The target is a UbiC transcription regulator-associated domain-containing protein from Corallococcus sicarius.

Target sequence: MWNAWVETWSGVALASGQERTQTMRIRHPNGPLEQRSTLRHRGAVPGTPGAVRLEWETALEGASYRQVVARSRELRCNTALVRNASDPCATEVLESASSVTTVELLTEPDTLRPLSVRTVRTEAFTVKGQPPVLQREARSFDFEWPRKAKRTTPR

Starting minibinder sequence: MDIYELIEKLQKYADEKLEGKGLSEILQEFADVIFDEENENAAEDLQDIMIEYGDFAEEYYDDLDAEIKEDLIFLIMEAFSAAFSR

All structures and binding effects described here were predicted by computation, not measured.

The first round made the swap M50P in the binder's helix 3, where the methionine only grazed target W145. The variant scored below the starting design, which remained the parent sequence. It could not be placed on the target with confidence. Proline lacks the backbone NH needed for helical hydrogen bonding, so it may have distorted the helix.

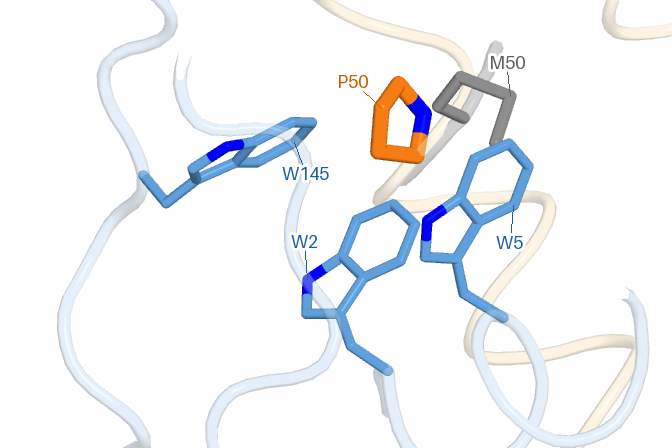
M50P laid onto the parent's pose near target W2, W5 and W145, with the old side chain gray, the new one orange and target residues blue. The close-ups each come from a single predicted structure, whose polar contacts are dashed; some don't hold up in repeat predictions, and the text doesn't count them.

Round 2 combined Y4H in helix 1 with Y53E in helix 3. Binder Y4 had rested against target R27, while Y53 had no lasting contact with the target. The pair ranked lower and was dropped. No reliable binding geometry emerged, and the cost could not be assigned to either lost tyrosine.

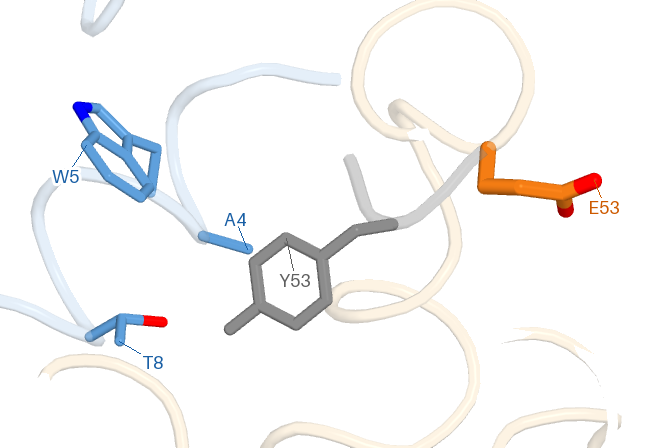
Y53E superimposed on the parent's pose, with target A4, W5 and T8.

Round 3 tried G54M in helix 3 and I73K in helix 4. The glycine made no consistent target contact, and the isoleucine lay against target W9. Together the swaps were predicted to be deleterious, and the binder's position became uncertain. A charged lysine may have been a poor substitute at a hydrophobic contact, though the added bulk at position 54 could also have been responsible.

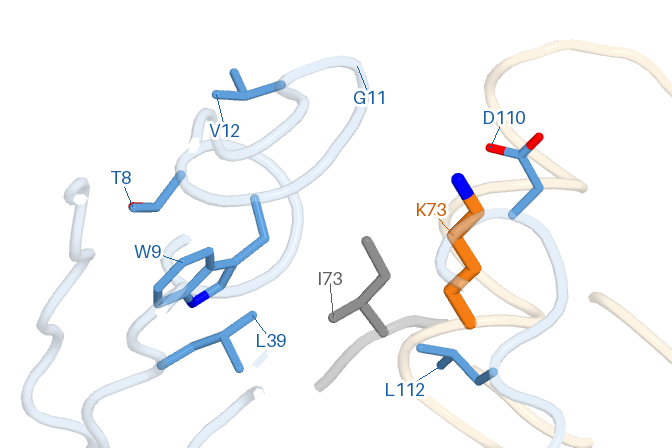
I73K among target residues including W9, V12, L39 and L112.

In round 4, I3L in helix 1 accompanied K69N in helix 4. Binder I3 had leaned on target M24, and K69 had brushed target T8. This variant was inferior by the score, leaving the starting design as the parent sequence. It had no dependable pose, and the old contacts did not explain the loss.

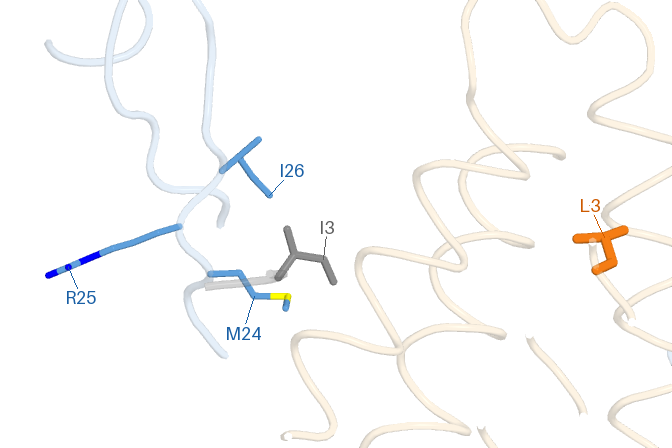
I3L overlaid on the parent's pose beside target M24, R25 and I26.

Round 5 introduced I3F, E78Q and S85T. Binder I3 touched target M24, while E78 in helix 4 lay against target M24 and W56 and hydrogen-bonded to Q35. S85, in the C-terminal loop, only skimmed target T101 and R121. The variant scored far above the parent sequence and replaced it.

The binder shifted on the target. F3 now reached target I26 and W56 as well as M24, and Q78 kept the hydrogen bond to Q35. T85 settled against target T101 and R121, with a backbone hydrogen bond to the latter. Elsewhere, binder A57 met target T111, and binder I73 and F74 met target L39. Plausibly the phenyl ring covered more hydrophobic surface, the neutral amide was easier to bury than a carboxylate, and threonine's methyl improved the fit. No swap was tested alone, so the credit belonged to the set.

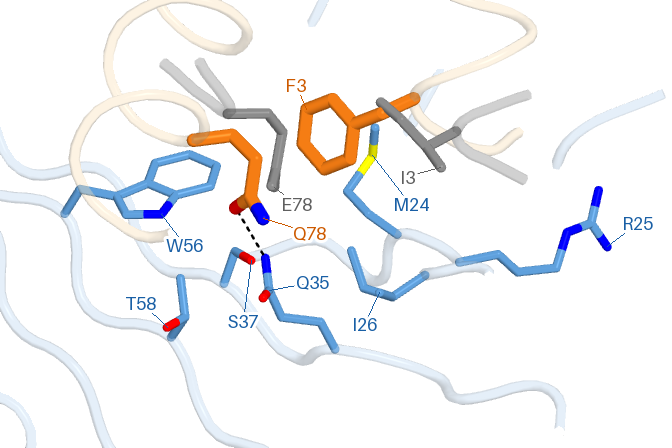
E78Q and I3F, with target residues including M24, I26, Q35 and W56.

Round 6 brought together D2E near the N-terminus and E67D and I76Y in helix 4. Binder D2 had lain against target R25, E67 had grazed target S10, and I76 had rested on target L112. The combination ranked far lower and was discarded. The model found no convincing placement for it. Tyrosine may have been too large for the space beside L112, but the two acidic swaps could not be ruled out.

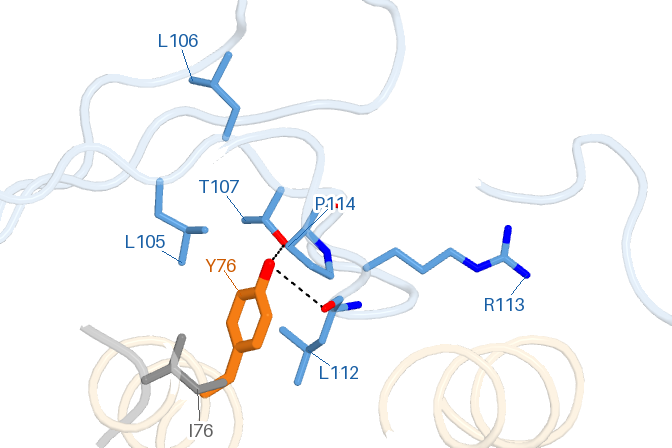
I76Y near target residues including L105, L112, R113 and P114.

The only swap in round 7 was A57N, at a helix 3 alanine that sat against target T111. It was predicted to be strongly deleterious, and the binding mode was no longer well defined. Asparagine is larger, more polar and less suited to a helix than alanine, so this close approach probably needed a small side chain.

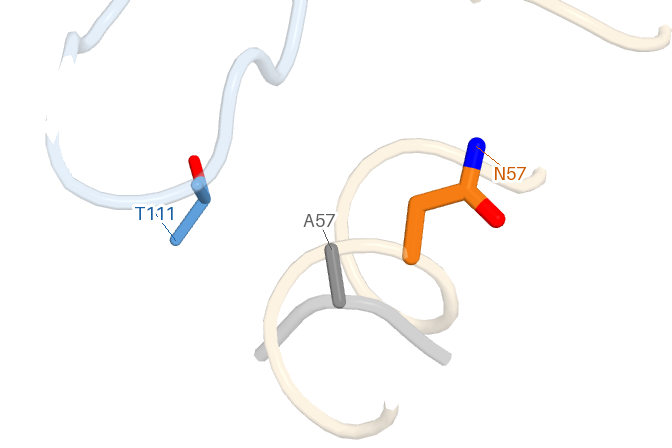
A57N placed on the parent's pose next to target T111.

Round 8 changed helix 4 with L72I, F74I and F84L. Binder L72 had only marginal contact with target L112. F74 lay against target W9, L39 and W56, and F84 covered target V117, T119, R139 and F141. The result was far inferior by the score and was not kept.

I72 still brushed target L112, but I74 made no persistent contact, and L84 retained only target T119 and R139. Binder A43 picked up target F141. The shorter aliphatic side chains apparently could not span the surfaces that the rings had covered, although each swap's share was unknown.

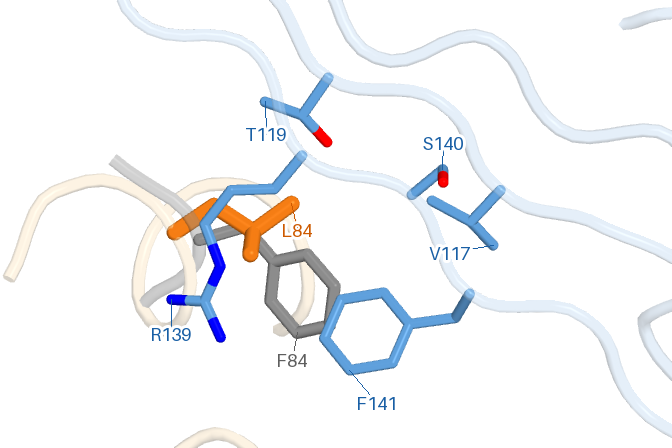
F84L with target V117, T119, R139, S140 and F141.

Round 9 tested Q78S, replacing the glutamine that hydrogen-bonded to target Q35. The variant scored far below the parent sequence. Serine lost that bond and scarcely reached target W56. Binder I73 also let go of target L39, and binder F80 of target V103. Polarity alone seemed insufficient here: the side chain probably needed the length to reach Q35 and keep helix 4 seated.

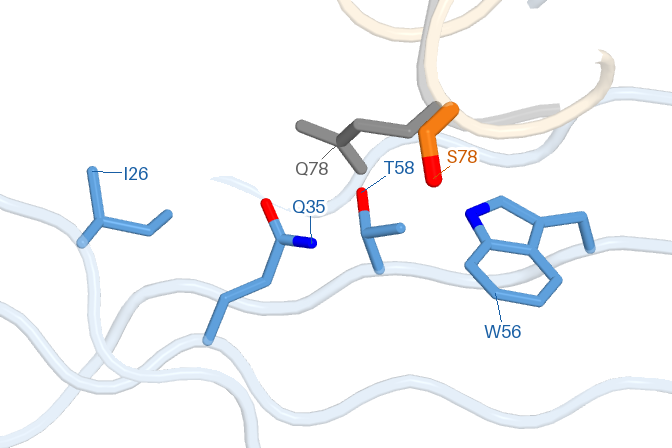
Q78S with target I26, Q35, W56 and T58.

Round 10 made the swap E37Y in a binder loop, where the glutamate lightly touched target H28 and P29. It was predicted to be beneficial, and the variant became the parent sequence. The tyrosine lay against both residues, and binder S81 gained a hydrogen bond to target T58. Aromatic rings pack well with histidine and proline, which likely turned a glancing contact into a useful one.

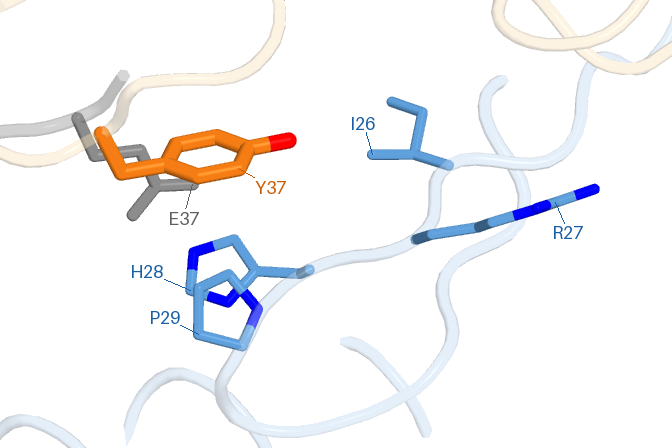
E37Y beside target I26, R27, H28 and P29.

In round 11, L72Y replaced the helix 4 leucine that just reached target L112. The variant ranked far lower, and its placement on the target was unreliable. So slight a contact did not explain so large a loss. The ring may instead have disturbed the binder's own packing.

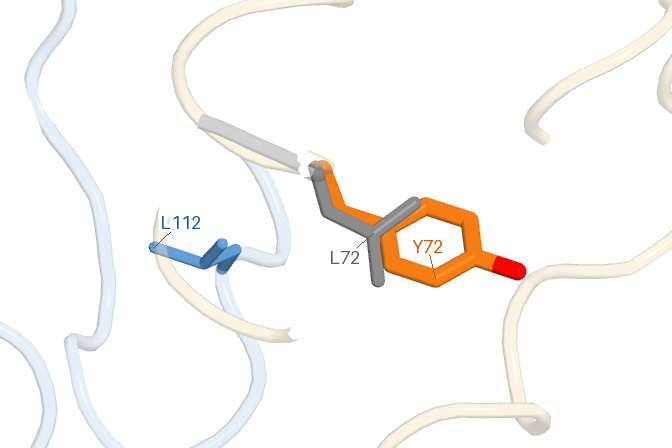
L72Y superimposed on the parent's pose, with target L112.

Round 12 examined M50A, at a methionine that by now rested on target P114 and F143. The swap was predicted to be neutral, and the parent sequence was retained. Alanine kept the contact with F143 but not P114, and binder R86 lost a backbone hydrogen bond to target R139. The long side chain appeared dispensable, which fitted the idea that proline had earlier harmed the helix itself.

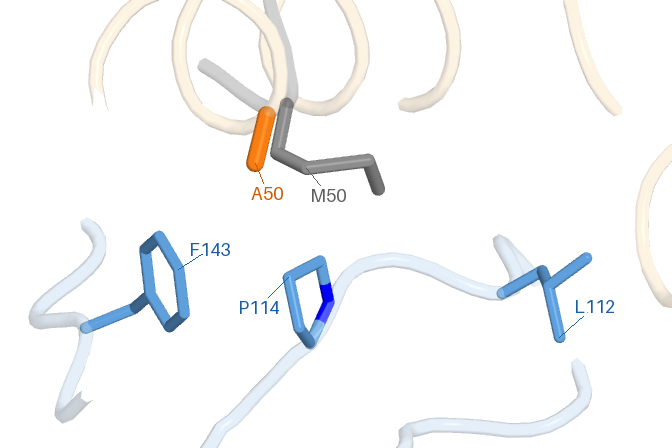
M50A with target L112, P114 and F143.

Round 13 paired E59M in helix 3 with F74L. Binder E59 had no stable target contact, whereas F74 touched target R20, M24, L39 and W56. By the score, the pair was far inferior to the parent sequence.

M59 did not engage the target either, and L74 kept only W56. Binder E70 gained a contact with target V12, but hydrogen bonds from binder Q78 to target W56 and from binder R86 to target R139 disappeared. As in round 8, losing the ring at position 74 was a likely cause, though again it was not the only change.

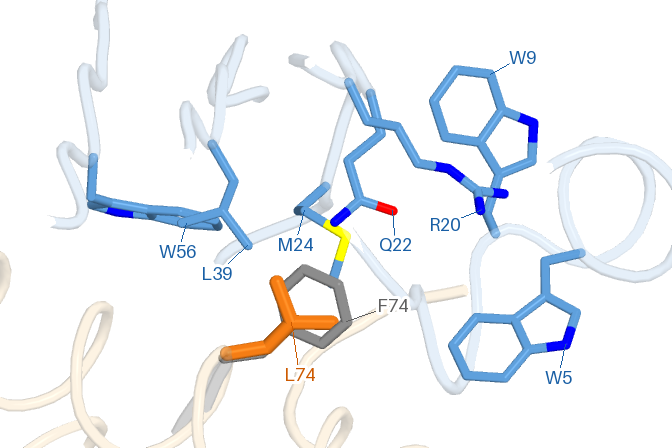
F74L among target residues including R20, M24, L39 and W56.

Round 14 used Y4F to remove the hydroxyl from the tyrosine lying against target R27. The variant scored level with the parent sequence and was not adopted. Phenylalanine made the same contact, suggesting that the hydroxyl had contributed little.

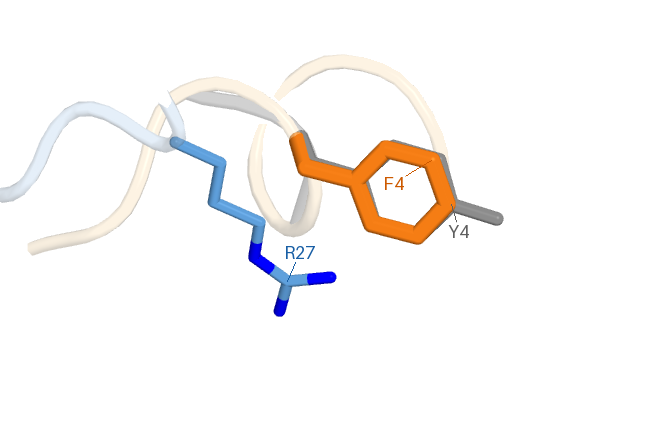
Y4F next to target R27.

The swap in round 15 was E58T, at a helix 3 glutamate that formed a salt bridge with target R113. The ranking was essentially unchanged, so the glutamate stayed. Threonine hydrogen-bonded to the same arginine, and binder E70 gained a hydrogen bond to the backbone of target V12. These bonds may have offset the lost charge pair.

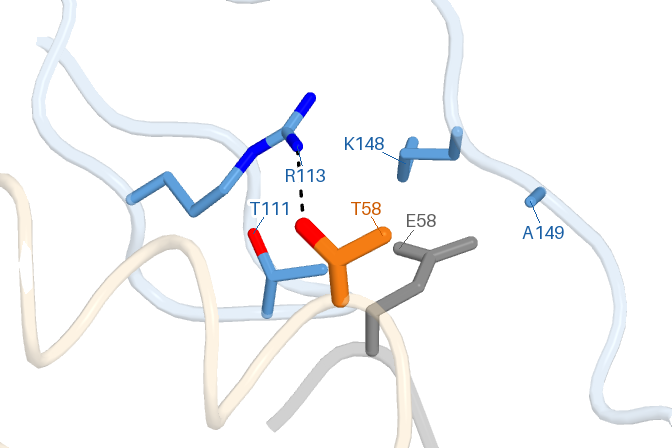
E58T with target T111, R113, K148 and A149.

Round 16 put L72H at the leucine bordering target L112. This swap was predicted to be highly deleterious, and no trustworthy pose was found. Histidine and tyrosine had now each fared poorly at a position with little target contact. Both carry polar rings, which might have fitted badly where leucine supported the binder's fold.

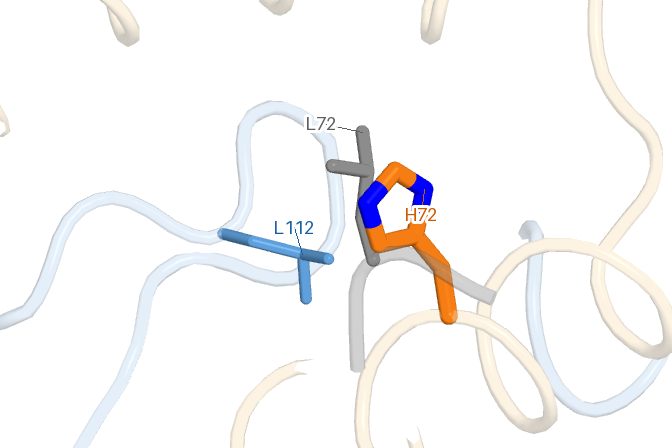
L72H overlaid on the parent's pose, with target L112.

Round 17 combined M1L with A43L and Q47H in helix 3. Binder M1 had formed backbone-to-backbone hydrogen bonds with target T23 and R25 and lain against M24. A43 had grazed target R139, and Q47 had rested on target F141. The variant scored far below the parent sequence and was set aside.

L1 no longer held on to the target. L43 reached target R139 and F141, and H47 touched F141 and F143, but binder F84 lost F141. Binder F84 and R86 made backbone hydrogen bonds to target R121, while R86 lost its bond to R139. The new helix 3 contacts may have displaced F84, and the released N-terminus may have added to the cost.

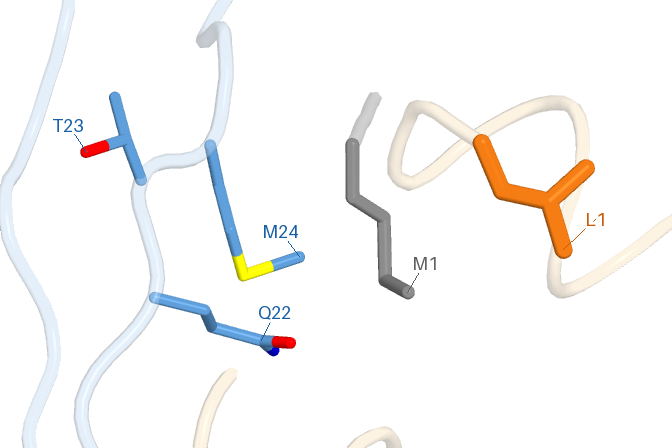
M1L near target Q22, T23 and M24.

Round 18 made the swaps Y4D and E5D in helix 1. Binder Y4 lay against target R27, and E5 had no regular target contact. The pair ranked higher and was carried forward.

D4 stayed against target R27 and formed a salt bridge with it, while binder D2 lost its own bridge to that arginine. D5 remained out of contact. Binder F3 gained a backbone-to-backbone hydrogen bond with target R25 and packing with I26, and binder F35 met R27. Moving the charge pair to position 4 may have seated the N-terminus better, though a contribution from E5D could not be excluded.

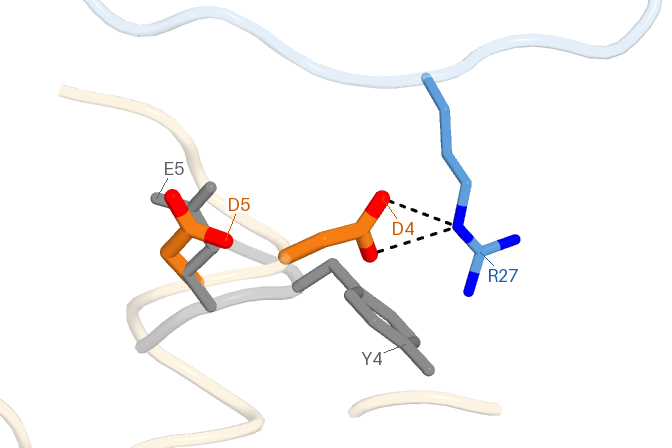
Y4D and E5D, with target R27.

This variant was the best overall. It carried I3F, Y4D, E5D, E37Y, E78Q and S85T, ranked far higher than the starting design, and had a confidently predicted interface.

Final sequence: MDFDDLIEKLQKYADEKLEGKGLSEILQEFADVIFDYENENAAEDLQDIMIEYGDFAEEYYDDLDAEIKEDLIFLIMQAFSAAFTR

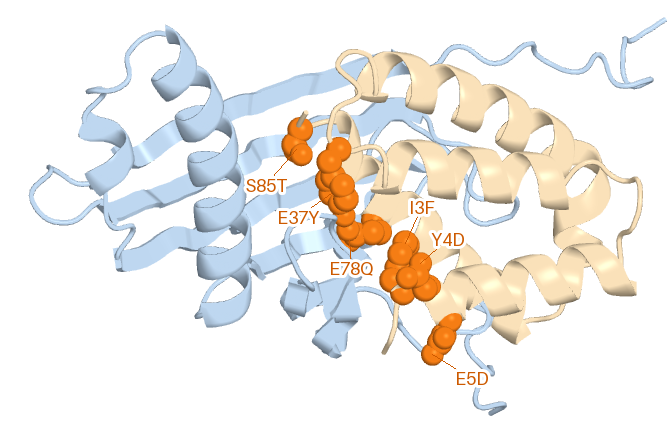
The whole final complex, with the target pale blue, the binder pale orange and side chains that differ from the start as orange spheres.

Overall, the predictions favored a hydrophobic helix 4 lying across the target's strands. Binder F74 met target W56, M77 covered target L39, W56, V103 and L105, and F80 and F84 extended the contact over target V117, F141 and F143. Variants with aliphatic replacements for F74, one also lacking F84, scored far lower. Position 78 favored a long polar side chain, glutamine in the best design, able to hydrogen-bond to target Q35.

Around that core, the predictions favored an aromatic residue at binder position 37 against target H28 and P29, and a small one at 57 against target T111. The best design also had phenylalanine at 3 on target M24 and I26, aspartate at 4 paired with target R27, and threonine at 85 against target R121, each introduced alongside other swaps. Its N-terminal backbone paired with target T23 and R25.

Binder positions 50 and 58 tolerated alanine and threonine, respectively. The predictions disfavored proline at 50, asparagine at 57, serine at 78, and tyrosine or histidine in place of L72.